# Designing a minibinder for an exposed strand of a CBM6 domain

An arginine, with its long stem and positively charged tip, stands out from a strand of our target, a CBM6 domain-containing protein from Micromonospora. Nonpolar residues flank it, and a nearby loop offers a methionine.

The target sequence is: MVTSYEAESAANGLDNIRIFTCSGCSGQQKVGNIGRGMGTLRFNGVTARTGGSATVTIAYVNGESPRVGQVSVNGGPAITLTFPGTGGWSSVGTMVVTVALRPGPNTLTMFNPYSAAPDFDKITVSVR

The starting design, an 88-residue minibinder, is: DDDDDDRWVFKFTIPLDDDDPERRVRVRVIIVALDDGNRFEALVRFEDGSVRVFELTIDADLAEDDVEAFRAAVRRRLARRLRRARAR

Predicted starting complex, target first:
């Protein structure tokens, strides 16, 4: 099962963020202003029928030097990821992470209490 | 230039009544600049799903330079607008 979730979806927890036009992004939009203890993005309703190990492909944009993003699954401990530059603020890159999901709906929260995280386009979740 | 058609999304808890601090609303607000000046449109979504739209005047430099101050200014203006609407 492979499902995509757009970052700018009204279903998501969008707290103190900015939605940018992004010509290279899915839906021509991305979510930014994440980090520095301020903007956060929570993907809601990430659904796994049976749960277990899932591969999450994060589509992101980072027009400068590497940025750090934290990812929390279901409010759990943060997974720290370093997001390399993508070559421009409209250039989408991908980052892959493996997480454990519960059966039914899950949340994935993108944040950084200390520094700026990248902008996010969408996630694609593959559950075995 | 990445601020074309850009918008901010904030969540607020706004008190509706000075005499009853428990009367408050939670809102999700989408803010869009109306021009390259100080005019913004705030689309306010309430918990019951209803939507109201307000035009706000806020120093545009805050939106780019001091997001916390911008957010506070949006909240303050909306609080005044929502209280006036209730009083009518």
């Amino acid at each position: 099962m492979v499902t995509s979730y757009e970052a700018e979806s009204a279903a998501n927890g969008l707290d103190n963020i900015r939605i940018f036009t992004c010509s290279g992004c899915s839906g021509q939009q991305k979510v930014g202003n994440i980090g520095r203890g301020m903007g956060t993005l929570r993907f809601n309703g990430v659904t796994a029928r049976t749960g277990g190990s899932a591969t999450v492909t994060i589509a992101y944009v980072n027009g400068e030097s590497p940025r750090v993003g934290q990812v929390s699954v279901n409010g759990g401990p943060a997974i720290t990821l370093t997001f390399p530059g993508t070559g421009g603020w409209s250039s989408v890159g991908t980052m892959v992470v493996t997480v454990a999901l519960r059966p039914g709906p899950n949340t994935l929260t993108m944040f950084n209490p200390y520094s700026a995280a990248p902008d996010f386009d969408k996630i694609t979740v593959s559950v075995r | 230039d990445d601020d074309d058609d850009d918008r901010w999304v904030f969540k607020f808890t706004i008190p509706l009544d000075d005499d009853d601090p428990e009367r408050r609303v939670r809102v999700r607000v989408i803010i869009v600049a109306l021009d390259d000046g100080n005019r913004f449109e705030a689309l306010v979504r309430f918990e019951d799903g209803s939507v109201r739209v307000f035009e706000l005047t806020i120093d545009a430099d805050l939106a780019e330079d001091d997001v916390e101050a911008f957010r506070a200014a949006v909240r303050r203006r909306l609080a005044r607008r929502l209280r006036r609407a209730r009083a009518r």

All structures here are computed, and each effect comes from comparing modelled interfaces, with nothing measured. Each candidate is built from, and judged against, the best design so far, which we call the reference.

Initially, the binder's first strand pairs with the target's Asn16, Ile17 and Ile19. Its acidic N-terminal loop and first helix meet the arginine, Arg18, while its second helix reaches Met38.

## The first strand and the acidic loop

If the binder undergoes R7L and V9F, its complex with the target is predicted to form less readily. Both positions lie in the first strand. Arg7 pairs backbones with the target's Ile19 and hydrogen-bonds to Gln29, while Val9 rests against Leu14, Ile17 and Ile19. Leucine lacks a polar tip and phenylalanine may crowd its neighbours, but the candidate has no reliable placement in which to check either idea.

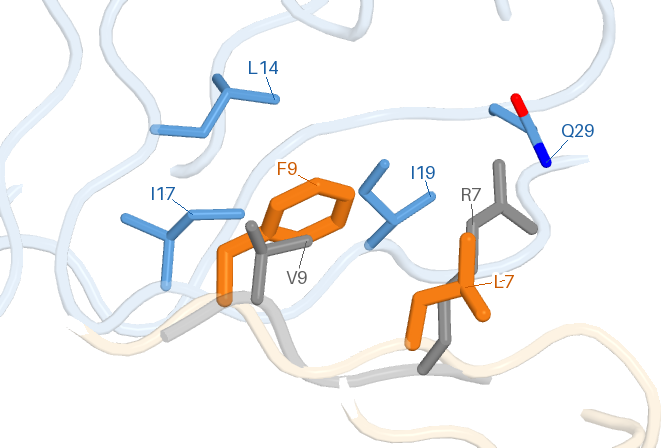
V9F and R7L beside the target's Leu14, Ile17, Ile19 and Gln29, with old side chains gray, new ones orange and target residues blue. These views use one predicted model apiece and draw its polar contacts as dashes; the description keeps to bonds found in a majority of the models.

The variant with D3Y and D6M is predicted to be affinity-lowering. In the binder's loop, Asp3 only grazes the target's Arg18, whereas Asp6 forms a salt bridge with it, lies against Phe20 and hydrogen-bonds to the Thr21 backbone. The new binding mode is uncertain, though methionine's lack of charge is a plausible cost.

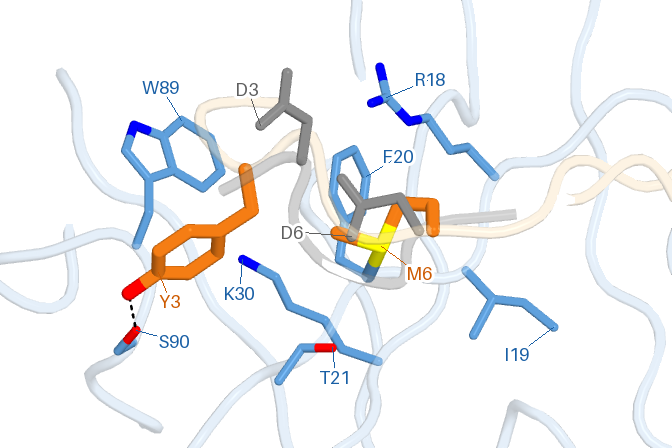
D6M and D3Y near the target's Arg18, Ile19, Phe20 and Thr21.

Once D6I and R7W are made, the binder is expected to grip the target more loosely than the reference does. These nonpolar side chains cannot reproduce Asp6's salt bridge to the target's Arg18 and are poorly suited to Arg7's bond with Gln29. Either loss could matter, and no dependable arrangement emerges.

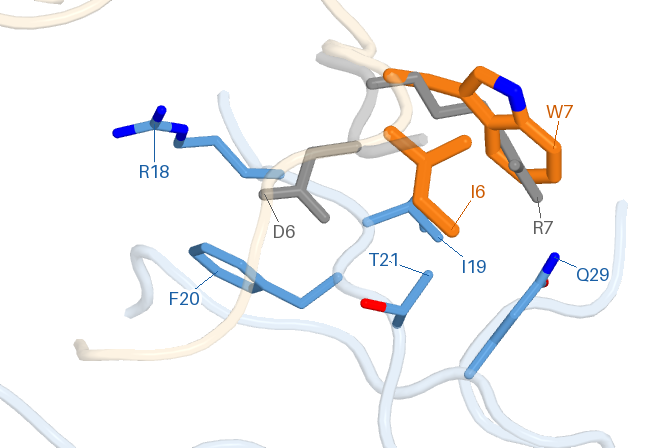
D6I and R7W with the target's Arg18 through Thr21 and Gln29.

The sequence containing D5N and R28A is predicted to bind about as tightly as the reference. In the loop, Asp5 merely brushes the target's Thr21, while Asn5 bonds to it through its own backbone. In the second strand, Ala28 gives up the arginine's hydrogen bonds to the target backbone at Ala10 and Asn12. The binder's Lys11 also loses its salt bridge to Asp15. These contacts may be dispensable, or the gain may offset the losses. Neither substitution is kept.

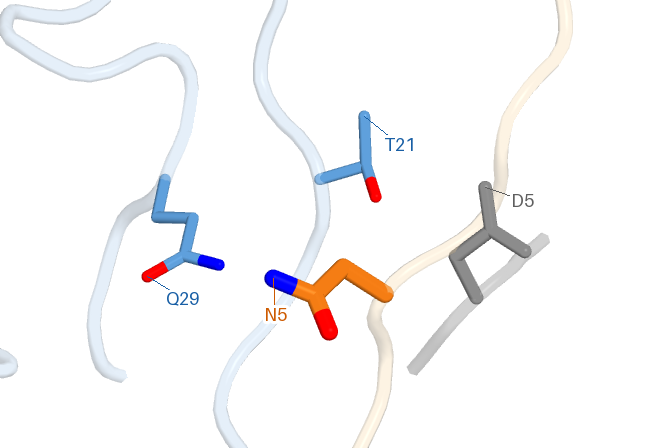
D5N near the target's Thr21 and Gln29.

When D2Y and D6N are introduced, the modelled complex is weaker, and its geometry is unresolved. The binder's Asp2, near the chain's tip, has no lasting contact to lose. Asparagine retains Asp6's shape without its charge, which suggests that attraction to the target's Arg18 matters, although the tyrosine could also be responsible.

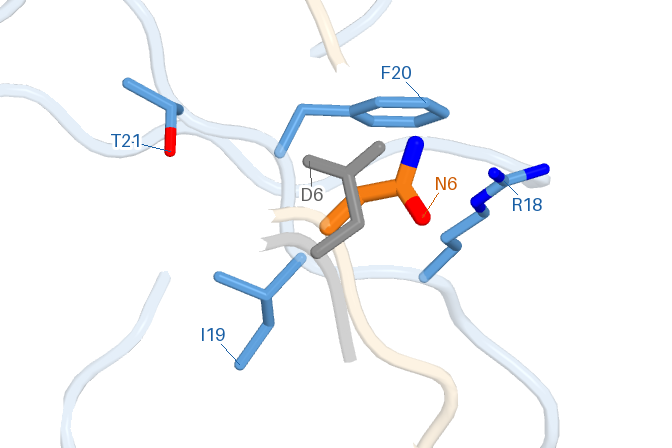
D6N beside the target's Arg18, Ile19, Phe20 and Thr21.

## The second strand and second helix

If the binder undergoes R28Y and E68L, the complex is expected to form less readily. Arg28 reaches the target backbone at Ala10 and Asn12, and Glu68, in the second helix, leans on Met38. Removing Arg28 has already been tolerated, and leucine ought to suit a methionine. The old contacts thus explain little, and the new ones cannot be trusted.

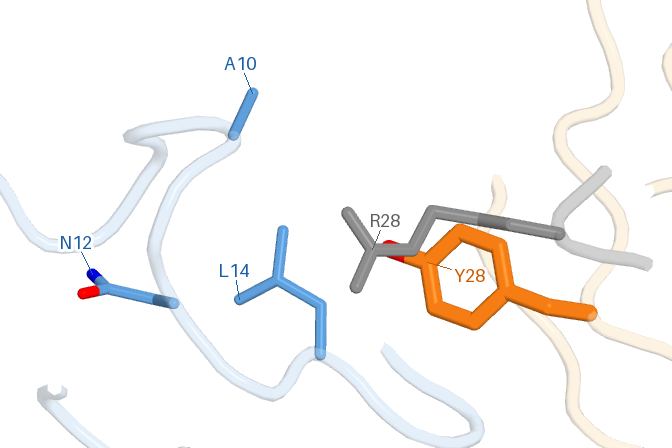
R28Y near the target's Ala10, Asn12 and Leu14.

The variant carrying E68I and R71D comes out as affinity-lowering in the prediction, with no settled position on the target. Besides changing the helix residue that touches the target's Met38, it replaces Arg71, which lies against Asn16 and hydrogen-bonds to it. A short, negative aspartate probably cannot fill that role.

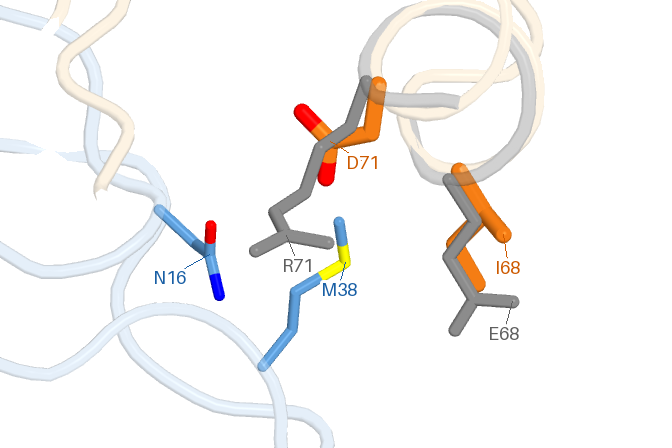
R71D and E68I, laid onto the reference's pose, with the target's Asn16 and Met38.

## Around Arg18 and Ile19

Once R7F and W8Y are made, the predicted grip is looser than the reference's. In the first strand, Trp8 lies against the target's Arg18, a natural pairing of ring and cation that tyrosine could also provide. Phenylalanine, however, cannot make Arg7's hydrogen bond to Gln29. With the docking uncertain, neither change can be singled out.

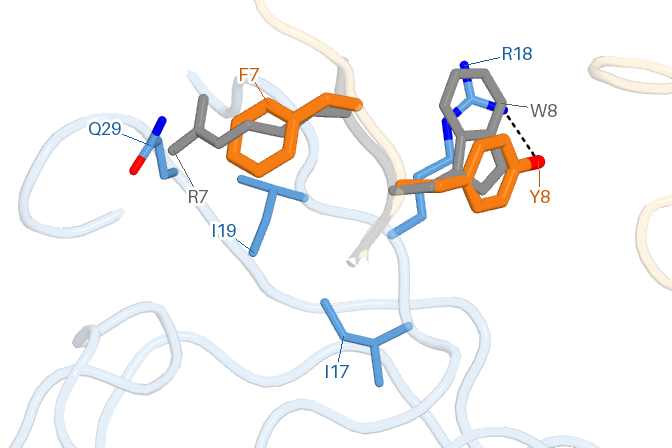
R7F and W8Y beside the target's Ile17, Arg18, Ile19 and Gln29.

The sequence containing W8D, E64N and E68K is expected to bind more loosely. It removes the ring beside the target's Arg18 and the salt bridge that Glu64, in the first helix, makes to the same residue. It also reverses the charge next to Met38. The model finds no convincing fit, so the new aspartate apparently does not compensate.

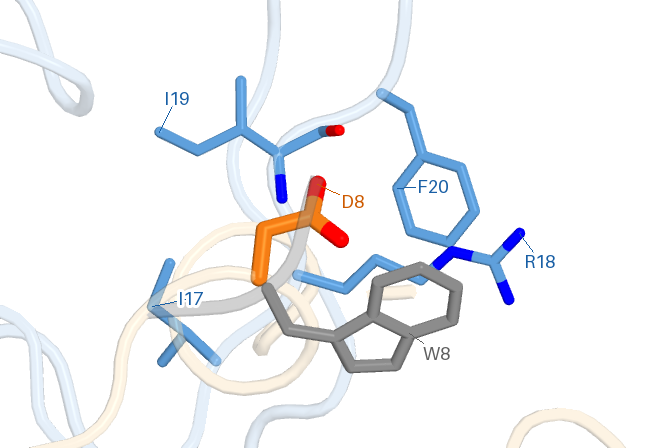
W8D, laid onto the reference's pose, beside the target's Ile17 through Phe20.

When R7S, R28A and E64L are introduced, the computed complex is weaker and lacks a well-defined orientation. Serine offers little of Arg7's reach over the target's Ile19, and leucine cannot replace Glu64's charge at Arg18. Since R28A has been tolerated before, these two are likelier causes. The starting design remains the reference.

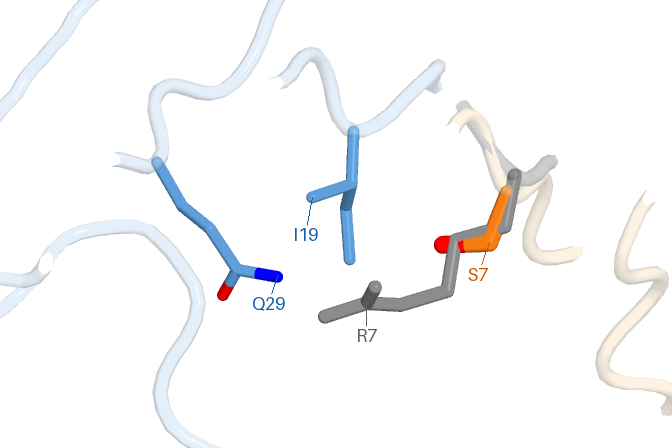
R7S with the target's Ile19 and Gln29.

## The strand's side chains and the helices beside them

If the binder undergoes V9I and R86A, the complex is predicted to form far more readily. Ile9 keeps valine's backbone bonds to the target's Asn16 and Ile17 and its packing against Leu14 and Ile17, though it no longer touches Ile19. Isoleucine is a slightly larger β-branched residue, well suited to strands, and may fill this nonpolar patch better. Position 86, late in the second helix, makes no lasting contact in either form, but an indirect contribution is possible. Both substitutions enter the reference.

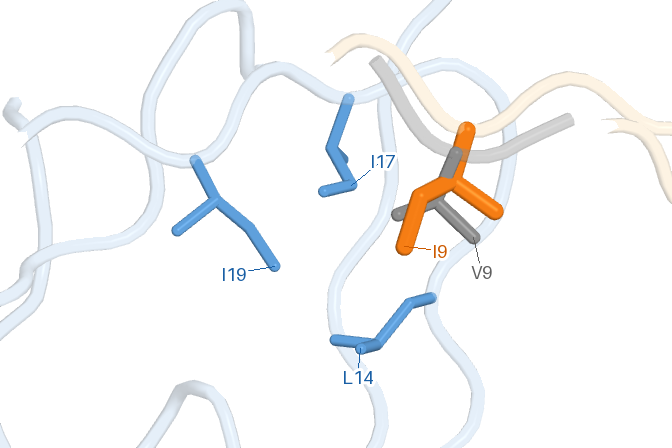
V9I against the target's Leu14, Ile17 and Ile19.

The variant with D2P, F10L and V67P is predicted to be affinity-enhancing. Position 2 stays clear of the target, and Leu10, in the first strand, rests on Asn16 as phenylalanine did. In the second helix, Pro67 only skims the target's Asn33 and Met38, where valine packed against both. The contacts do not explain the gain, although proline might help by stiffening the start of the helix. All three are carried forward.

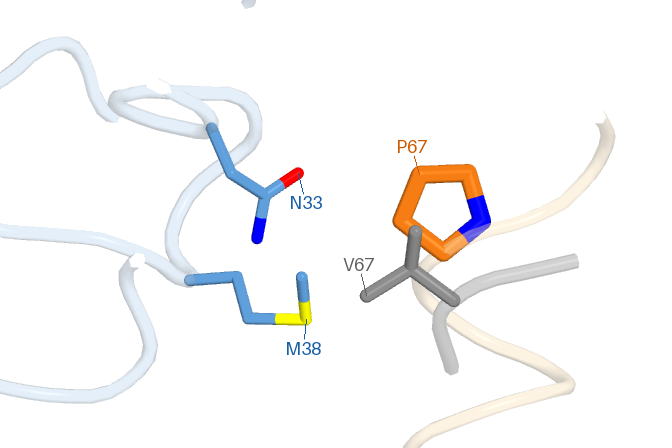
V67P beside the target's Asn33 and Met38.

Once I9V, A63Y and E64Y are made, the binder is expected to hold the target far more loosely than the reference does, in no clear orientation. In the first helix, Ala63 bonds through its backbone to the target's Arg18, and Glu64 forms a salt bridge with it. Tyrosines add bulk there and remove the charge. Returning to Val9 may forfeit the earlier gain, but valine is compatible with the starting complex, so the tyrosines probably contribute.

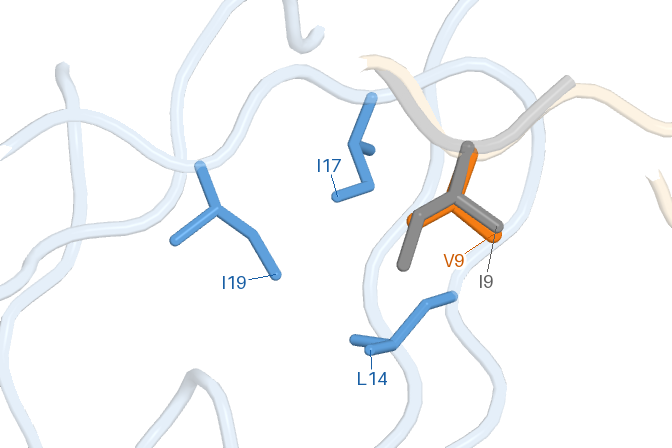
I9V with the target's Leu14, Ile17 and Ile19.

The sequence containing D3Y and L10N binds far more loosely in the prediction. In the reference, the loop's Asp3 touches the target's Thr21, and Leu10 covers Asn16. Asparagine is polar and less inclined to form strands, so it may unsettle the pairing. Yet D3Y has appeared in a weaker candidate before, and no trustworthy structure separates the two effects.

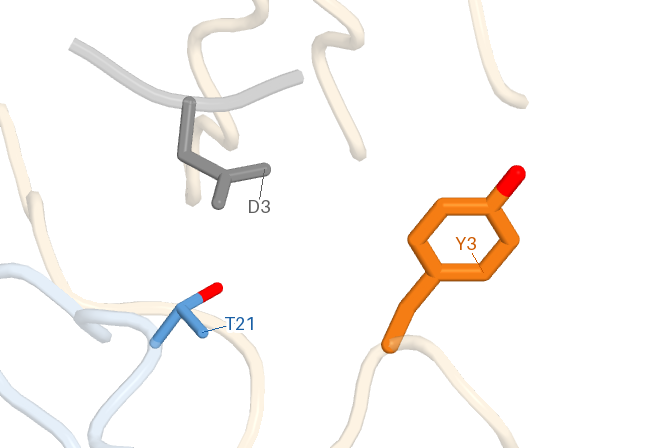
D3Y, laid onto the reference's pose, near the target's Thr21.

## Arg18 and the loop around Met38

When D6A, P67S and E68D are introduced, the predicted complex is far weaker. Ala6 touches the target's Arg18 and Phe20 but loses both the salt bridge and the bond to the Thr21 backbone. On the helix, Ser67 gains a hydrogen bond to Asn33, while the shorter Asp68 scarcely reaches Met38. The new contacts appear to be a poor exchange for the lost charge pairing and helix packing.

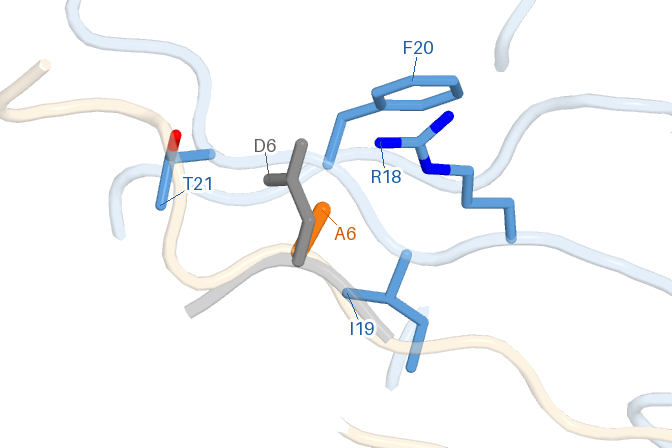
D6A beside the target's Arg18, Ile19, Phe20 and Thr21.

If the binder undergoes W8F and E68I, the complex is expected to form more readily. Phe8 keeps a ring on the target's Arg18 while giving up tryptophan's contact with Asn33. Ile68 packs against Arg36 as well as Met38, plausibly offering a better nonpolar surface than glutamate. The binder's Pro67 now settles onto Asn33, and Asp6 gains another hydrogen bond to Thr21. Both substitutions join the reference, with the credit undivided. This also suggests that R71D was the liability when paired with E68I earlier.

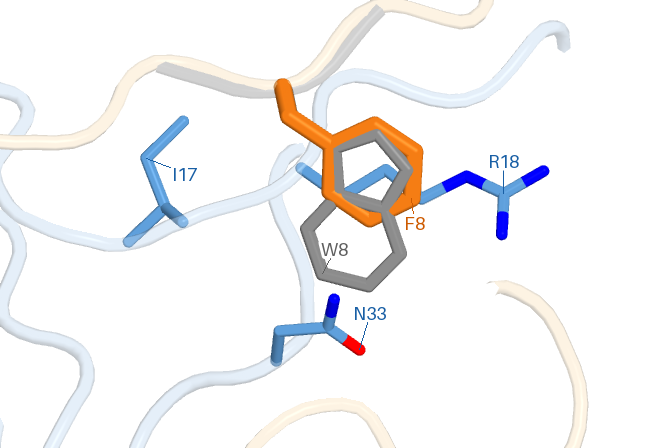
W8F with the target's Ile17, Arg18 and Asn33.

The variant carrying L10I and P67D is predicted to be strongly affinity-lowering, and cannot be placed with any certainty. Isoleucine branches closer to the backbone than Leu10 and may fit the target's Asn16 less well. Aspartate puts a charge where Pro67 rests on Asn33, and removes the ring's rigidity. Either could be at fault, and neither is kept.

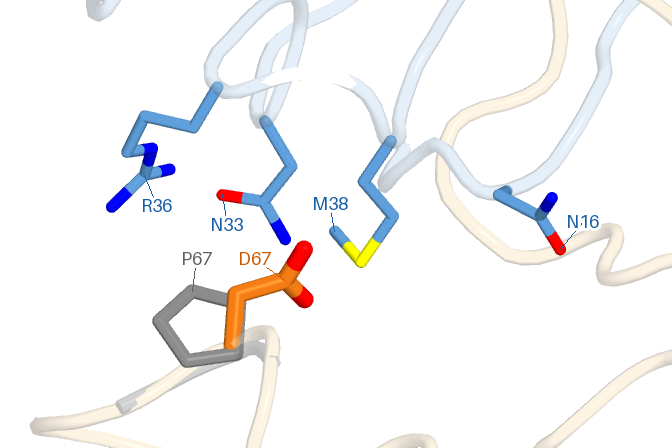
P67D, laid onto the reference's pose, near the target's Asn16, Asn33, Arg36 and Met38.

## The assembled interface

The best design overall carries D2P, W8F, V9I, F10L, V67P, E68I and R86A. Its interface is modelled with confidence, and it is predicted to bind far better than the starting design.

Its sequence is: DPDDDDRFILKFTIPLDDDDPERRVRVRVIIVALDDGNRFEALVRFEDGSVRVFELTIDADLAEDDPIAFRAAVRRRLARRLRRAAAR

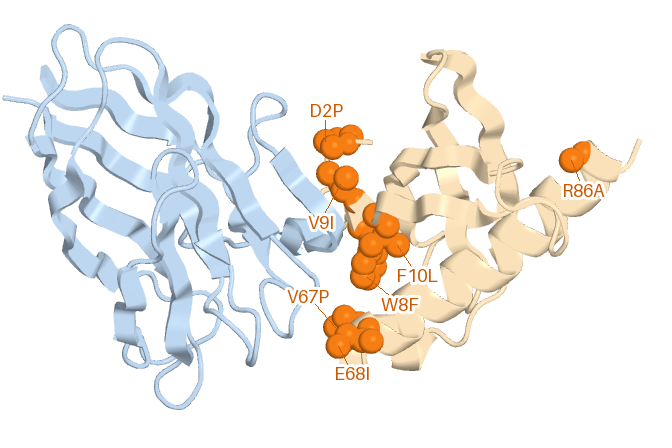
The whole final complex, with the target pale blue, the binder pale orange and side chains that differ from the start as orange spheres.

The predictions favor a binder strand paired with the target's Asn16, Ile17 and Ile19. Along it, they favor Arg7 over Ile19, isoleucine at position 9 against Leu14 and Ile17, and leucine at position 10 on Asn16, with Lys11 forming a salt bridge to Asp15.

Around the target's Arg18, the favored arrangement is a pair of acids, the binder's Asp6 and Glu64, together with a phenylalanine ring at position 8 and the backbone of a small Ala63. On the second helix, Pro67 meets Asn33, nonpolar Ile68 covers Arg36 and Met38, and long, polar Arg71 reaches Asn16.

Because substitutions always come in groups, the cautions are provisional. Every candidate that replaces Asp6, Arg7 or Glu64 is predicted to bind more weakly. The predictions also discourage a bulky ring at binder position 9, asparagine or isoleucine at 10, and aspartate at 8, 67, 68 or 71.